Researcher: The target is a LysR family transcriptional regulator substrate-binding protein from Enterobacterales.

Target sequence: MKRIIDLIWRVAPGVQTEWLQCSTIDDALDALKRNRSDIIIAQLEPHSHDYVEYLHWFDDYQLVTGINDMPEAIKKGDTGRYLAYTHAGQSLLQTHSINQTLPAHTTFMSDVSAIIELVTAGGCCSILPSSVLPLQERKLRSTPLKPPCSRRIAVIAHSSSLLSGATRTTIECLKKCHLQPFFYTTNSVG

Starting minibinder: DDFFYFVVRLLSQLYRLLREFARKKRKKGESVRVFEIRIKIVDPDANGKFKLLYITISFDRDRS

Folding the sequences together gives this model.
């Protein structure tokens, strides 16, 4: 936590932050109704709500291995250790291109930093979203899943007629943000 | 905690773009007295709950 807070202050020294938790997505969206937030950025599958989604990012999942590991052997499950980030990570493994079978050994870990450390050391693999891969980390190999899989991130706010100038400006800036890992580019560039 | 790497990447770009916006308005002689935006970042966790990060970004005239 302290490391992440330090990173935020380094990249955006003028921001104030508050860390909270809630039980439902509707509680999170209520911040717009009660005017406690101007913009919500959420990992969210499409569902019914009363707000406008101004843009979406699709954050691709990657198979992550140590730079010295043999990706084909891991893809076949030969290395035997998969570090699942949450139960969602295990579901991704079952449905995607690490063959149709789980590796022989699956360990659940809720700490992405710990997963990255173990994968870097070698002999383990994981499936992680591209956005969480460490900046400038050179000891990891990442490859796209086959078939591709992504998480959906939406920018949500009130209808256009209700937006402040600050909110409009921020949404326009968000449209210019590039959320790919530093060693990948979008393949939407023609 | 994977969401927070997303937050760092997002803020690195957004904060720079907003500072450039404020600089351009001052160069044109337009008022940039106070700019405040409140962003709520929402990420589901493993227990079916949602991690929230409230971010307030402010610029005022005194920080040129």
């Amino acid at each position: 936590m302290k490391r992440i807070i330090d990173l935020i202050w380094r990249v955006a020294p003028g921001v104030q932050t508050e860390w909270l938790q809630c039980s439902t997505i509707d509680d999170a969206l209520d911040a717009l109704k009660r005017n406690r937030s101007d913009i919500i950025i959420a990992q969210l599958e499409p569902h019914s709500h009363d707000y406008v989604e101004y843009l979406h990012w699709f954050d691709d999942y990657q198979l992550v291995t140590g730079i010295n590991d043999m990706p084909e052997a891991i893809k076949k499950g030969d290395t035997g250790r998969y570090l699942a980030y949450t139960h969602a990570g295990q579901s991704l493994l079952q449905t995607h291109s690490i063959n149709q079978t789980l590796p022989a050994h699956t360990t659940f870990m809720s700490d992405v930093s710990a997963i990255i450390e173990l994968v870097t050391a070698g002999g383990c693999c994981s499936i992680l979203p591209s956005s969480v891969l460490p900046l400038q980390e050179r000891k990891l190999r990442s490859t796209p899943l086959k078939p591709p899989c992504s998480r959906r991130i939406a920018v949500i706010a009130h209808s256009s007629s209700l937006l402040s100038g600050a909110t409009r400006t921020t949404i326009e800036c968000l449209k210019k943000c590039h959320l790919q890992p530093f060693f990948y580019t979008t393949n939407s560039v023609g | 905690d994977d969401f927070f790497y997303f937050v760092v990447r997002l803020l690195s770009q957004l904060y720079r773009l907003l500072r450039e916006f404020a600089r351009k308005k001052r160069k044109k002689g337009e008022s940039v007295r106070v700019f405040e935006i409140r962003i709520k970042i929402v990420d589901p966790d493993a227990n079916g709950k949602f991690k929230l990060l409230y971010i307030t970004i402010s610029f005022d005239r005194d920080r040129s």

Modeller: All structures and binding effects here are model predictions, so experiments might show something different.

Researcher: What happens when the binder's Asp1 goes to Ser, Lys40 to Ile and Ile55 to Val?

Modeller: Predicted binding is stronger, and this mutant becomes the current lead. Ser1 gives up Asp1's hydrogen bonds but removes a negative charge near the target's Asp111, possibly easing repulsion. Ile40 keeps the backbone pairing with the target's Ile39 and Ile41, and lies against its Ala28 and Ser37. Val55 only grazes target Val15. No one substitution can take the credit.

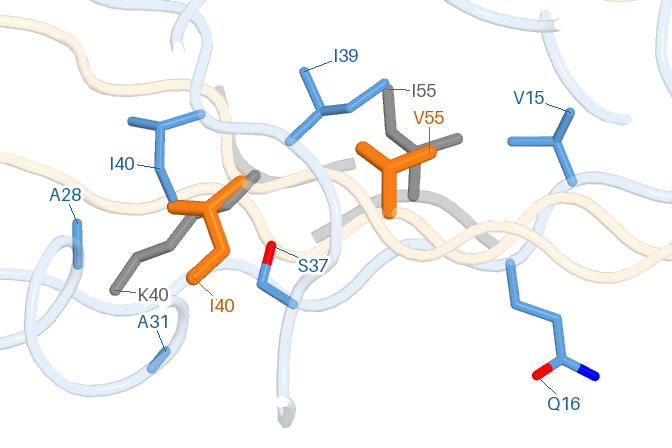
Lys40 to Ile and Ile55 to Val near target Val15, Ala28 and Ser37, with old side chains gray, new ones orange and target residues blue. Here and below, any dashes link polar atoms that lie close in one sampled model; the text counts only contacts that most of the models share.

Researcher: On that lead, what about Phe50 to Asn, Leu53 to Phe and Ser58 to Ala?

Modeller: The prediction is about level, so the lead stays. On the binder's second strand, Asn50 loses contact with target Ile25 and shifts its backbone pairing from Cys22 to Ser23. Ala58 loses its pairing with target Gly14, while Phe53 adds target Ile8 to its neighbours Thr17 and Trp19. Gains and losses may cancel.

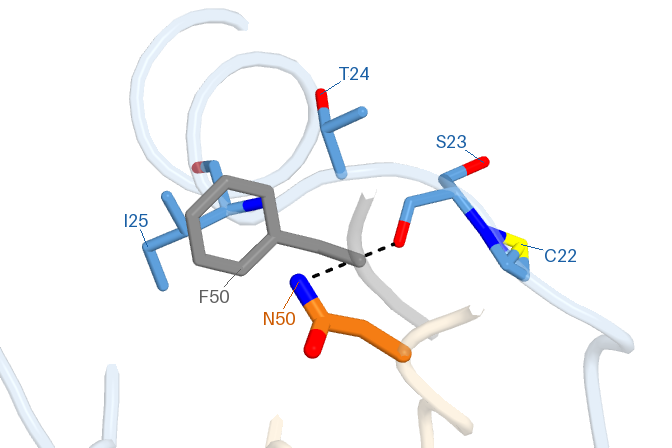
Phe50 to Asn beside target Cys22, Ser23, Thr24 and Ile25.

Researcher: And Leu14 to Ile with Ile57 to Phe?

Modeller: This mutant is expected to be a weaker binder. Leu14, on the binder's first helix, nestles against the target's Thr170, Cys173 and Leu174, whereas Ile14 reaches only Leu174. Phe57 meets target Val15 just as Ile did. I suspect that isoleucine, branching closer to the backbone, fits poorly at 14, though that substitution is not isolated.

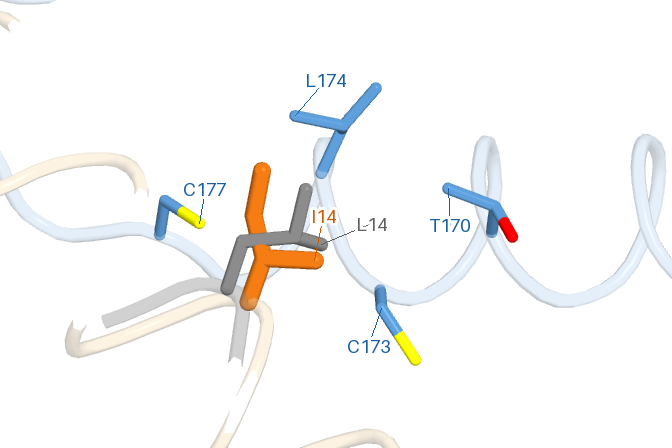
Leu14 to Ile against target Thr170, Cys173 and Leu174.

Researcher: How do Asp2 to Ser and Leu10 to Met fare?

Modeller: Predicted binding hardly moves. Ser2 trades a salt bridge with target Arg151 for a hydrogen bond to the backbone of target Ser131. Met10 still touches the target's Leu174 and Leu179 but loses Trp57 and Cys177. Staying hydrophobic there may be enough, and the lead is unchanged.

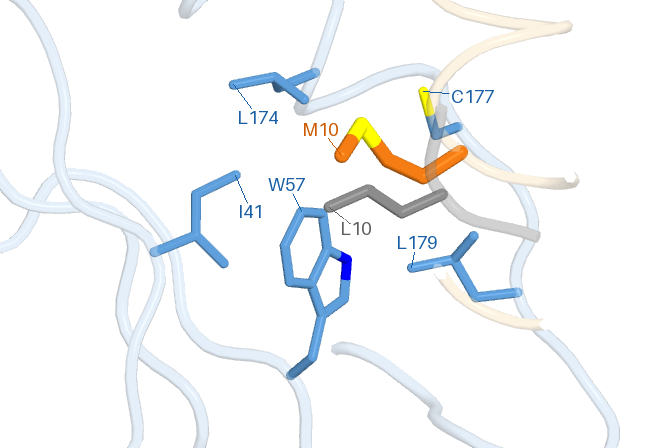
Leu10 to Met among target Trp57, Leu174, Cys177 and Leu179.

Researcher: What about Phe21 to Glu and Leu52 to Ala?

Modeller: The modelled interaction gets stronger, and both carry forward into the current lead. Glu21 keeps the contact Phe had with target Thr169 and adds a salt bridge to target Lys176. Ala52 lets go of the target's Ser23 and Ala28 but retains backbone pairing with Leu20. The new charge pair is a plausible cause, although the smaller side chain could also help the strand settle.

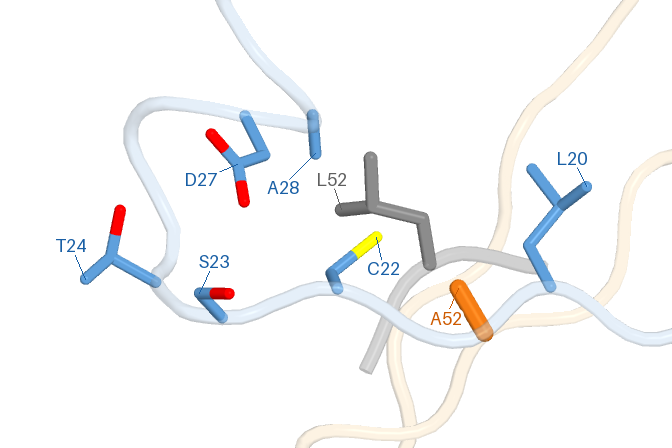
Leu52 to Ala near target Leu20, Ser23 and Ala28.

Researcher: Suppose the binder's Ile39 goes to Lys, Ile40 to Val and Leu53 to Lys.

Modeller: That falls far behind, and the prediction cannot place the binder reliably. In the lead, binder Ile39 rests on the target's Ile39 and Ile41, binder Ile40 on target Leu20, Ser37 and Ile40, and binder Leu53 on target Thr17 and Trp19. Burying lysines against largely nonpolar surfaces is probably costly, but there are no trustworthy new contacts to check that against.

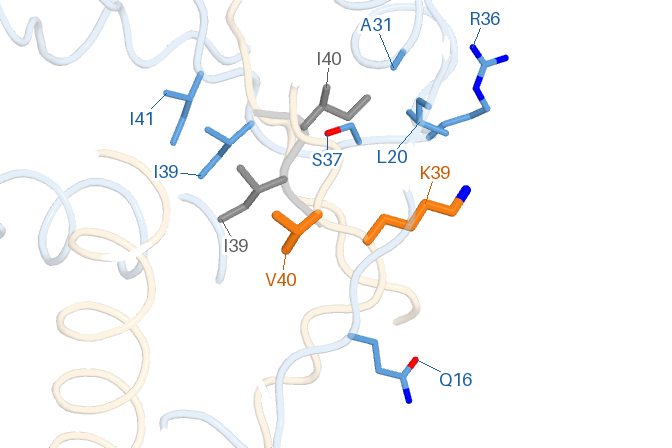
Ile40 to Val and Ile39 to Lys, laid onto the earlier design's pose near target Leu20, Ser37, Ile39 and Ile41.

Researcher: And the binder's Ile41 to Phe with Tyr54 to Leu?

Modeller: No clear change is predicted, so neither is kept. Phe41 covers the target's Ile41 as its predecessor did. Leu54 keeps backbone pairing with target Glu18 and contact with Leu20, but has no hydroxyl to bond to the backbone of target Arg36.

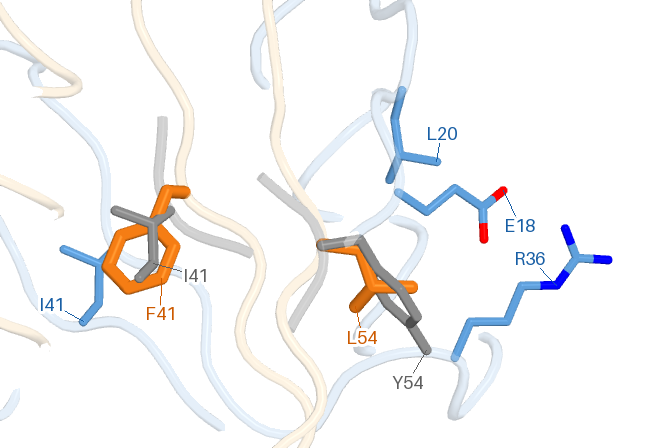
Tyr54 to Leu and Ile41 to Phe beside target Glu18, Leu20, Arg36 and Ile41.

Researcher: What if Tyr54 to Leu comes with Arg9 to Gln?

Modeller: It ties with the lead in the prediction. Arg9 reaches from the binder's helix to hydrogen-bond with the backbone of target His178 and Gln180, while the shorter Gln9 only brushes that loop. Leu54 again loses the bond to target Arg36. These polar contacts seem to add little, perhaps because water can replace them.

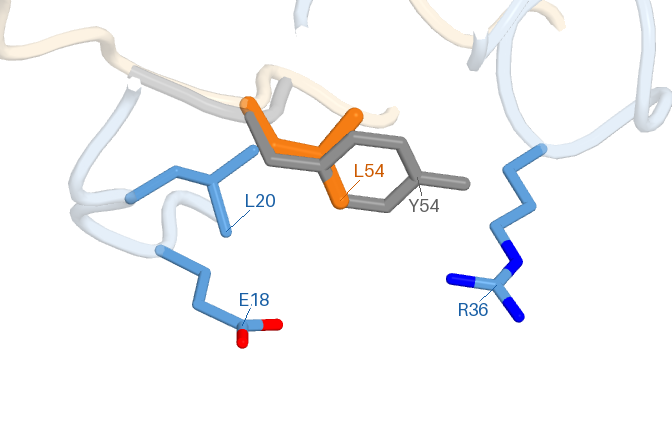
Tyr54 to Leu near target Glu18, Leu20 and Arg36.

Researcher: And Ser12 to Ala with Tyr54 to Leu?

Modeller: Predicted binding is much the same, and the lead stands. Ala12 sits against target Val11 just as Ser did, and Leu54 holds its strand pairing. Three level results with Leu54 suggest that the tyrosine ring is dispensable.

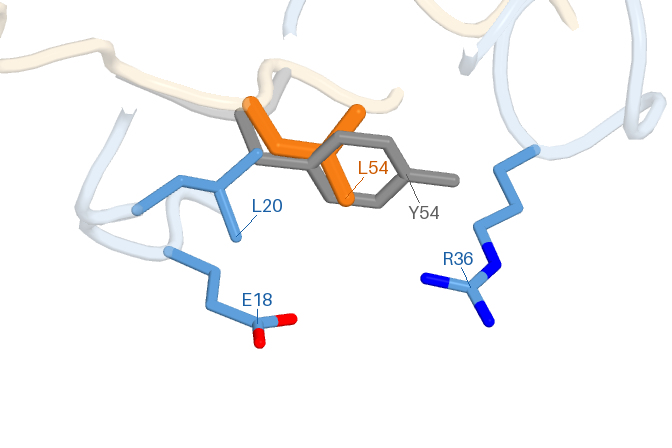
Tyr54 to Leu alongside target Glu18, Leu20 and Arg36.

Researcher: What do Phe4 to Thr and Val55 to Leu do?

Modeller: They are expected neither to help nor to hurt. Thr4 still meets target Ile4 despite its smaller size. Leu55 makes fuller contact with the target's Val15 and Thr17, but binder Leu53 loses Thr17, so the packing may simply be redistributed. The lead stays.

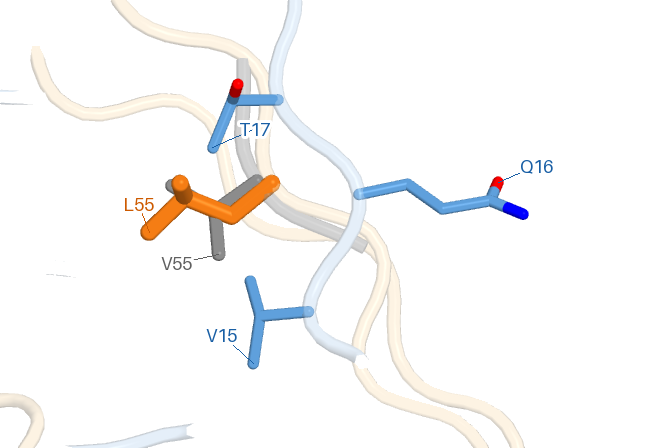
Val55 to Leu over target Val15, Gln16 and Thr17.

Researcher: How about Arg38 to Gln, Lys51 to Pro and Ala52 to Thr?

Modeller: Predicted binding is much weaker. Gln38 keeps the backbone bonds but loses Arg38's salt bridge to target Asp38 and its hydrogen bond to the backbone of target Asn35. Position 51 has little target contact either way, yet proline lacks an amide hydrogen and could distort the binder's strand. Thr52 stays paired with target Leu20 and adds contact with Ser23. The lost charge and the proline are both suspects.

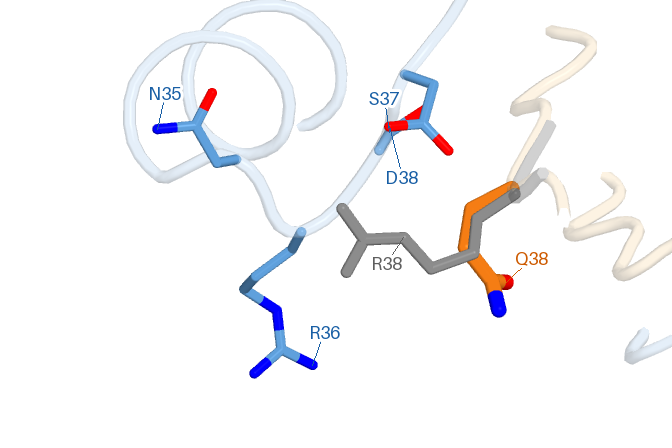
Arg38 to Gln beside target Asn35, Arg36, Ser37 and Asp38.

Researcher: And Leu10 to Lys, Leu18 to Met and Ser58 to Leu?

Modeller: This is expected to be a far weaker binder. Of Leu10's target partners, Trp57, Leu174, Cys177 and Leu179, Lys10 retains only Trp57. Met18 keeps target Cys173 but loses Thr170, and Leu58 no longer pairs with target Gly14. Since methionine at 10 seems tolerated, charge in that greasy patch is a likely culprit, though the others may contribute.

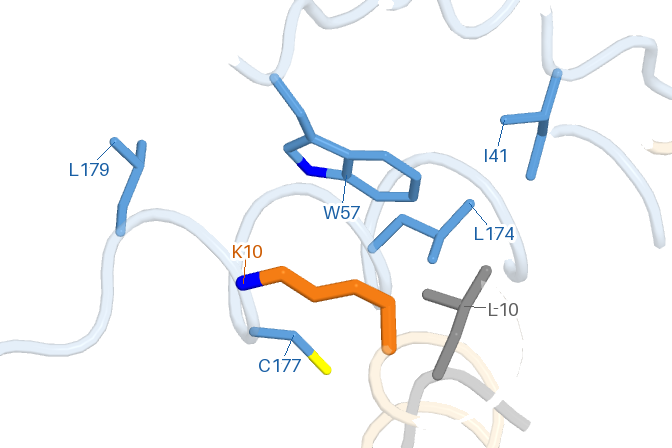
Leu10 to Lys among target Trp57, Leu174, Cys177 and Leu179.

Researcher: What about Arg9 to Thr, Val55 to Phe and Ser58 to Phe?

Modeller: The mutant comes out behind in the prediction. Thr9 loses the bonds to target His178 and Gln180, but so does Gln9, without evident cost. Phe55 covers the target's Val15 and Thr17, and Phe58 keeps its pairing with Gly14 while adding Gln16. The contacts do not really explain the drop. Threonine's poor fit to helices might play a part.

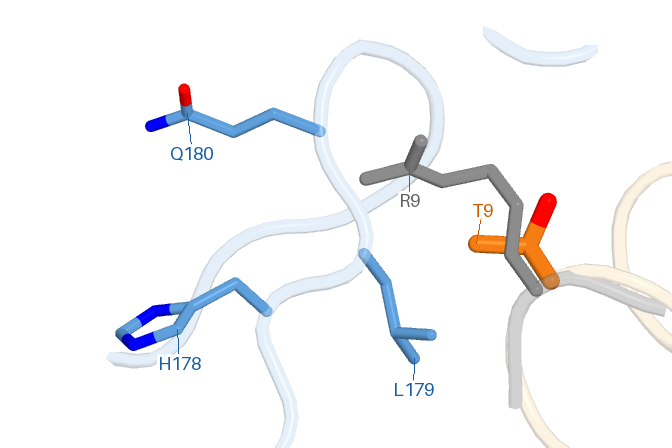
Arg9 to Thr near target His178, Leu179 and Gln180.

Researcher: Then the binder's Ile37 to His, Arg38 to Tyr and Ile40 to Met?

Modeller: The modelled interaction gets much weaker. His37 hydrogen-bonds to target Thr170 but gives up Ile37's packing against that residue, Asp38 and Thr167. Tyr38 cannot form the salt bridge with target Asp38, and Met40 shifts from the target's Leu20 and Ser37 toward Ala28 and Ala31. Both mutants lacking Arg38 fall sharply, which suggests that it matters, though neither changes it alone.

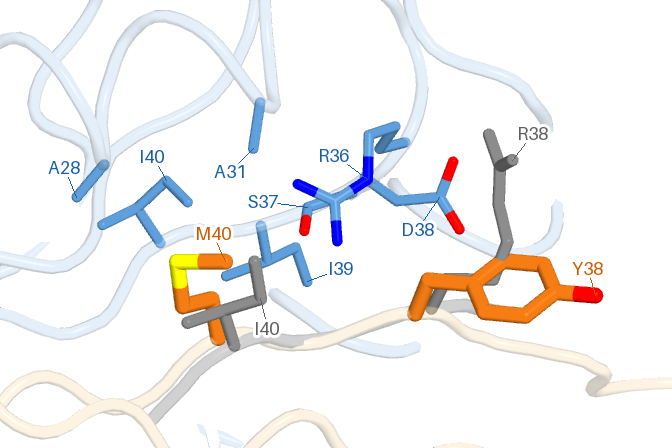
Ile40 to Met and Arg38 to Tyr near target Ala28, Ala31, Ser37 and Asp38.

Researcher: And Gln13 to Leu, Tyr15 to Leu and Leu53 to Val?

Modeller: The prediction is essentially unchanged, so none is kept. Leu13 stays on target Cys177 and Leu15 on target Ala12 and Pro13, losing hydrogen bonds to the target's backbone at His178 and Gly14 respectively. Val53 still touches target Thr17 and Trp19. Preserved packing may be what counts here.

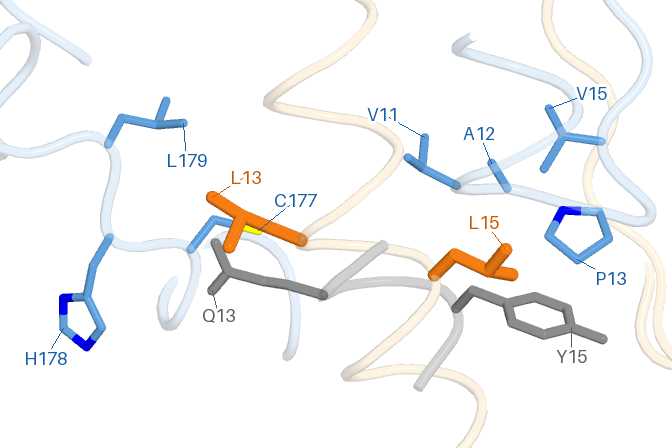
Tyr15 to Leu and Gln13 to Leu near target Ala12, Pro13, Cys177 and His178.

Researcher: Which design is best overall?

Modeller: The one carrying Asp1 to Ser, Phe21 to Glu, Lys40 to Ile, Leu52 to Ala and Ile55 to Val. It is expected to bind more strongly than the start, and its interface is modelled with confidence.

Final sequence: SDFFYFVVRLLSQLYRLLREEARKKRKKGESVRVFEIRIIIVDPDANGKFKALYVTISFDRDRS

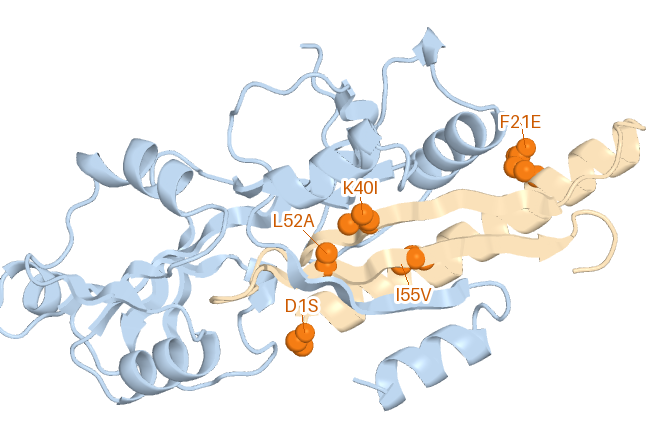
The whole final complex, with the target pale blue, the binder pale orange and side chains that differ from the start as orange spheres.

Researcher: So what does this target want from a binder?

Modeller: The predictions favor two strands that pair with the target's backbone, one along Asp38 to Ile41 and one along Gly14 to Cys22, plus a helix with a hydrophobic face. On that helix, they favor Leu or Met at 10 and Leu at 14 and 18, covering target Trp57 and the stretch from Thr170 to Leu179. On the strands, they favor nonpolar side chains at binder positions 37, 39, 40, 41 and 53, and accept a small one at 52. The preferred charges have partners: binder Arg38 with target Asp38, and binder Glu21 with target Lys176.

Binder positions 4, 12, 13, 15 and 54 look more forgiving. The predictions argue against lysine at 10, 39 or 53, Ile at 14, His at 37, proline at 51 and losing Arg38. Since every substitution comes with others, each of these preferences is an inference.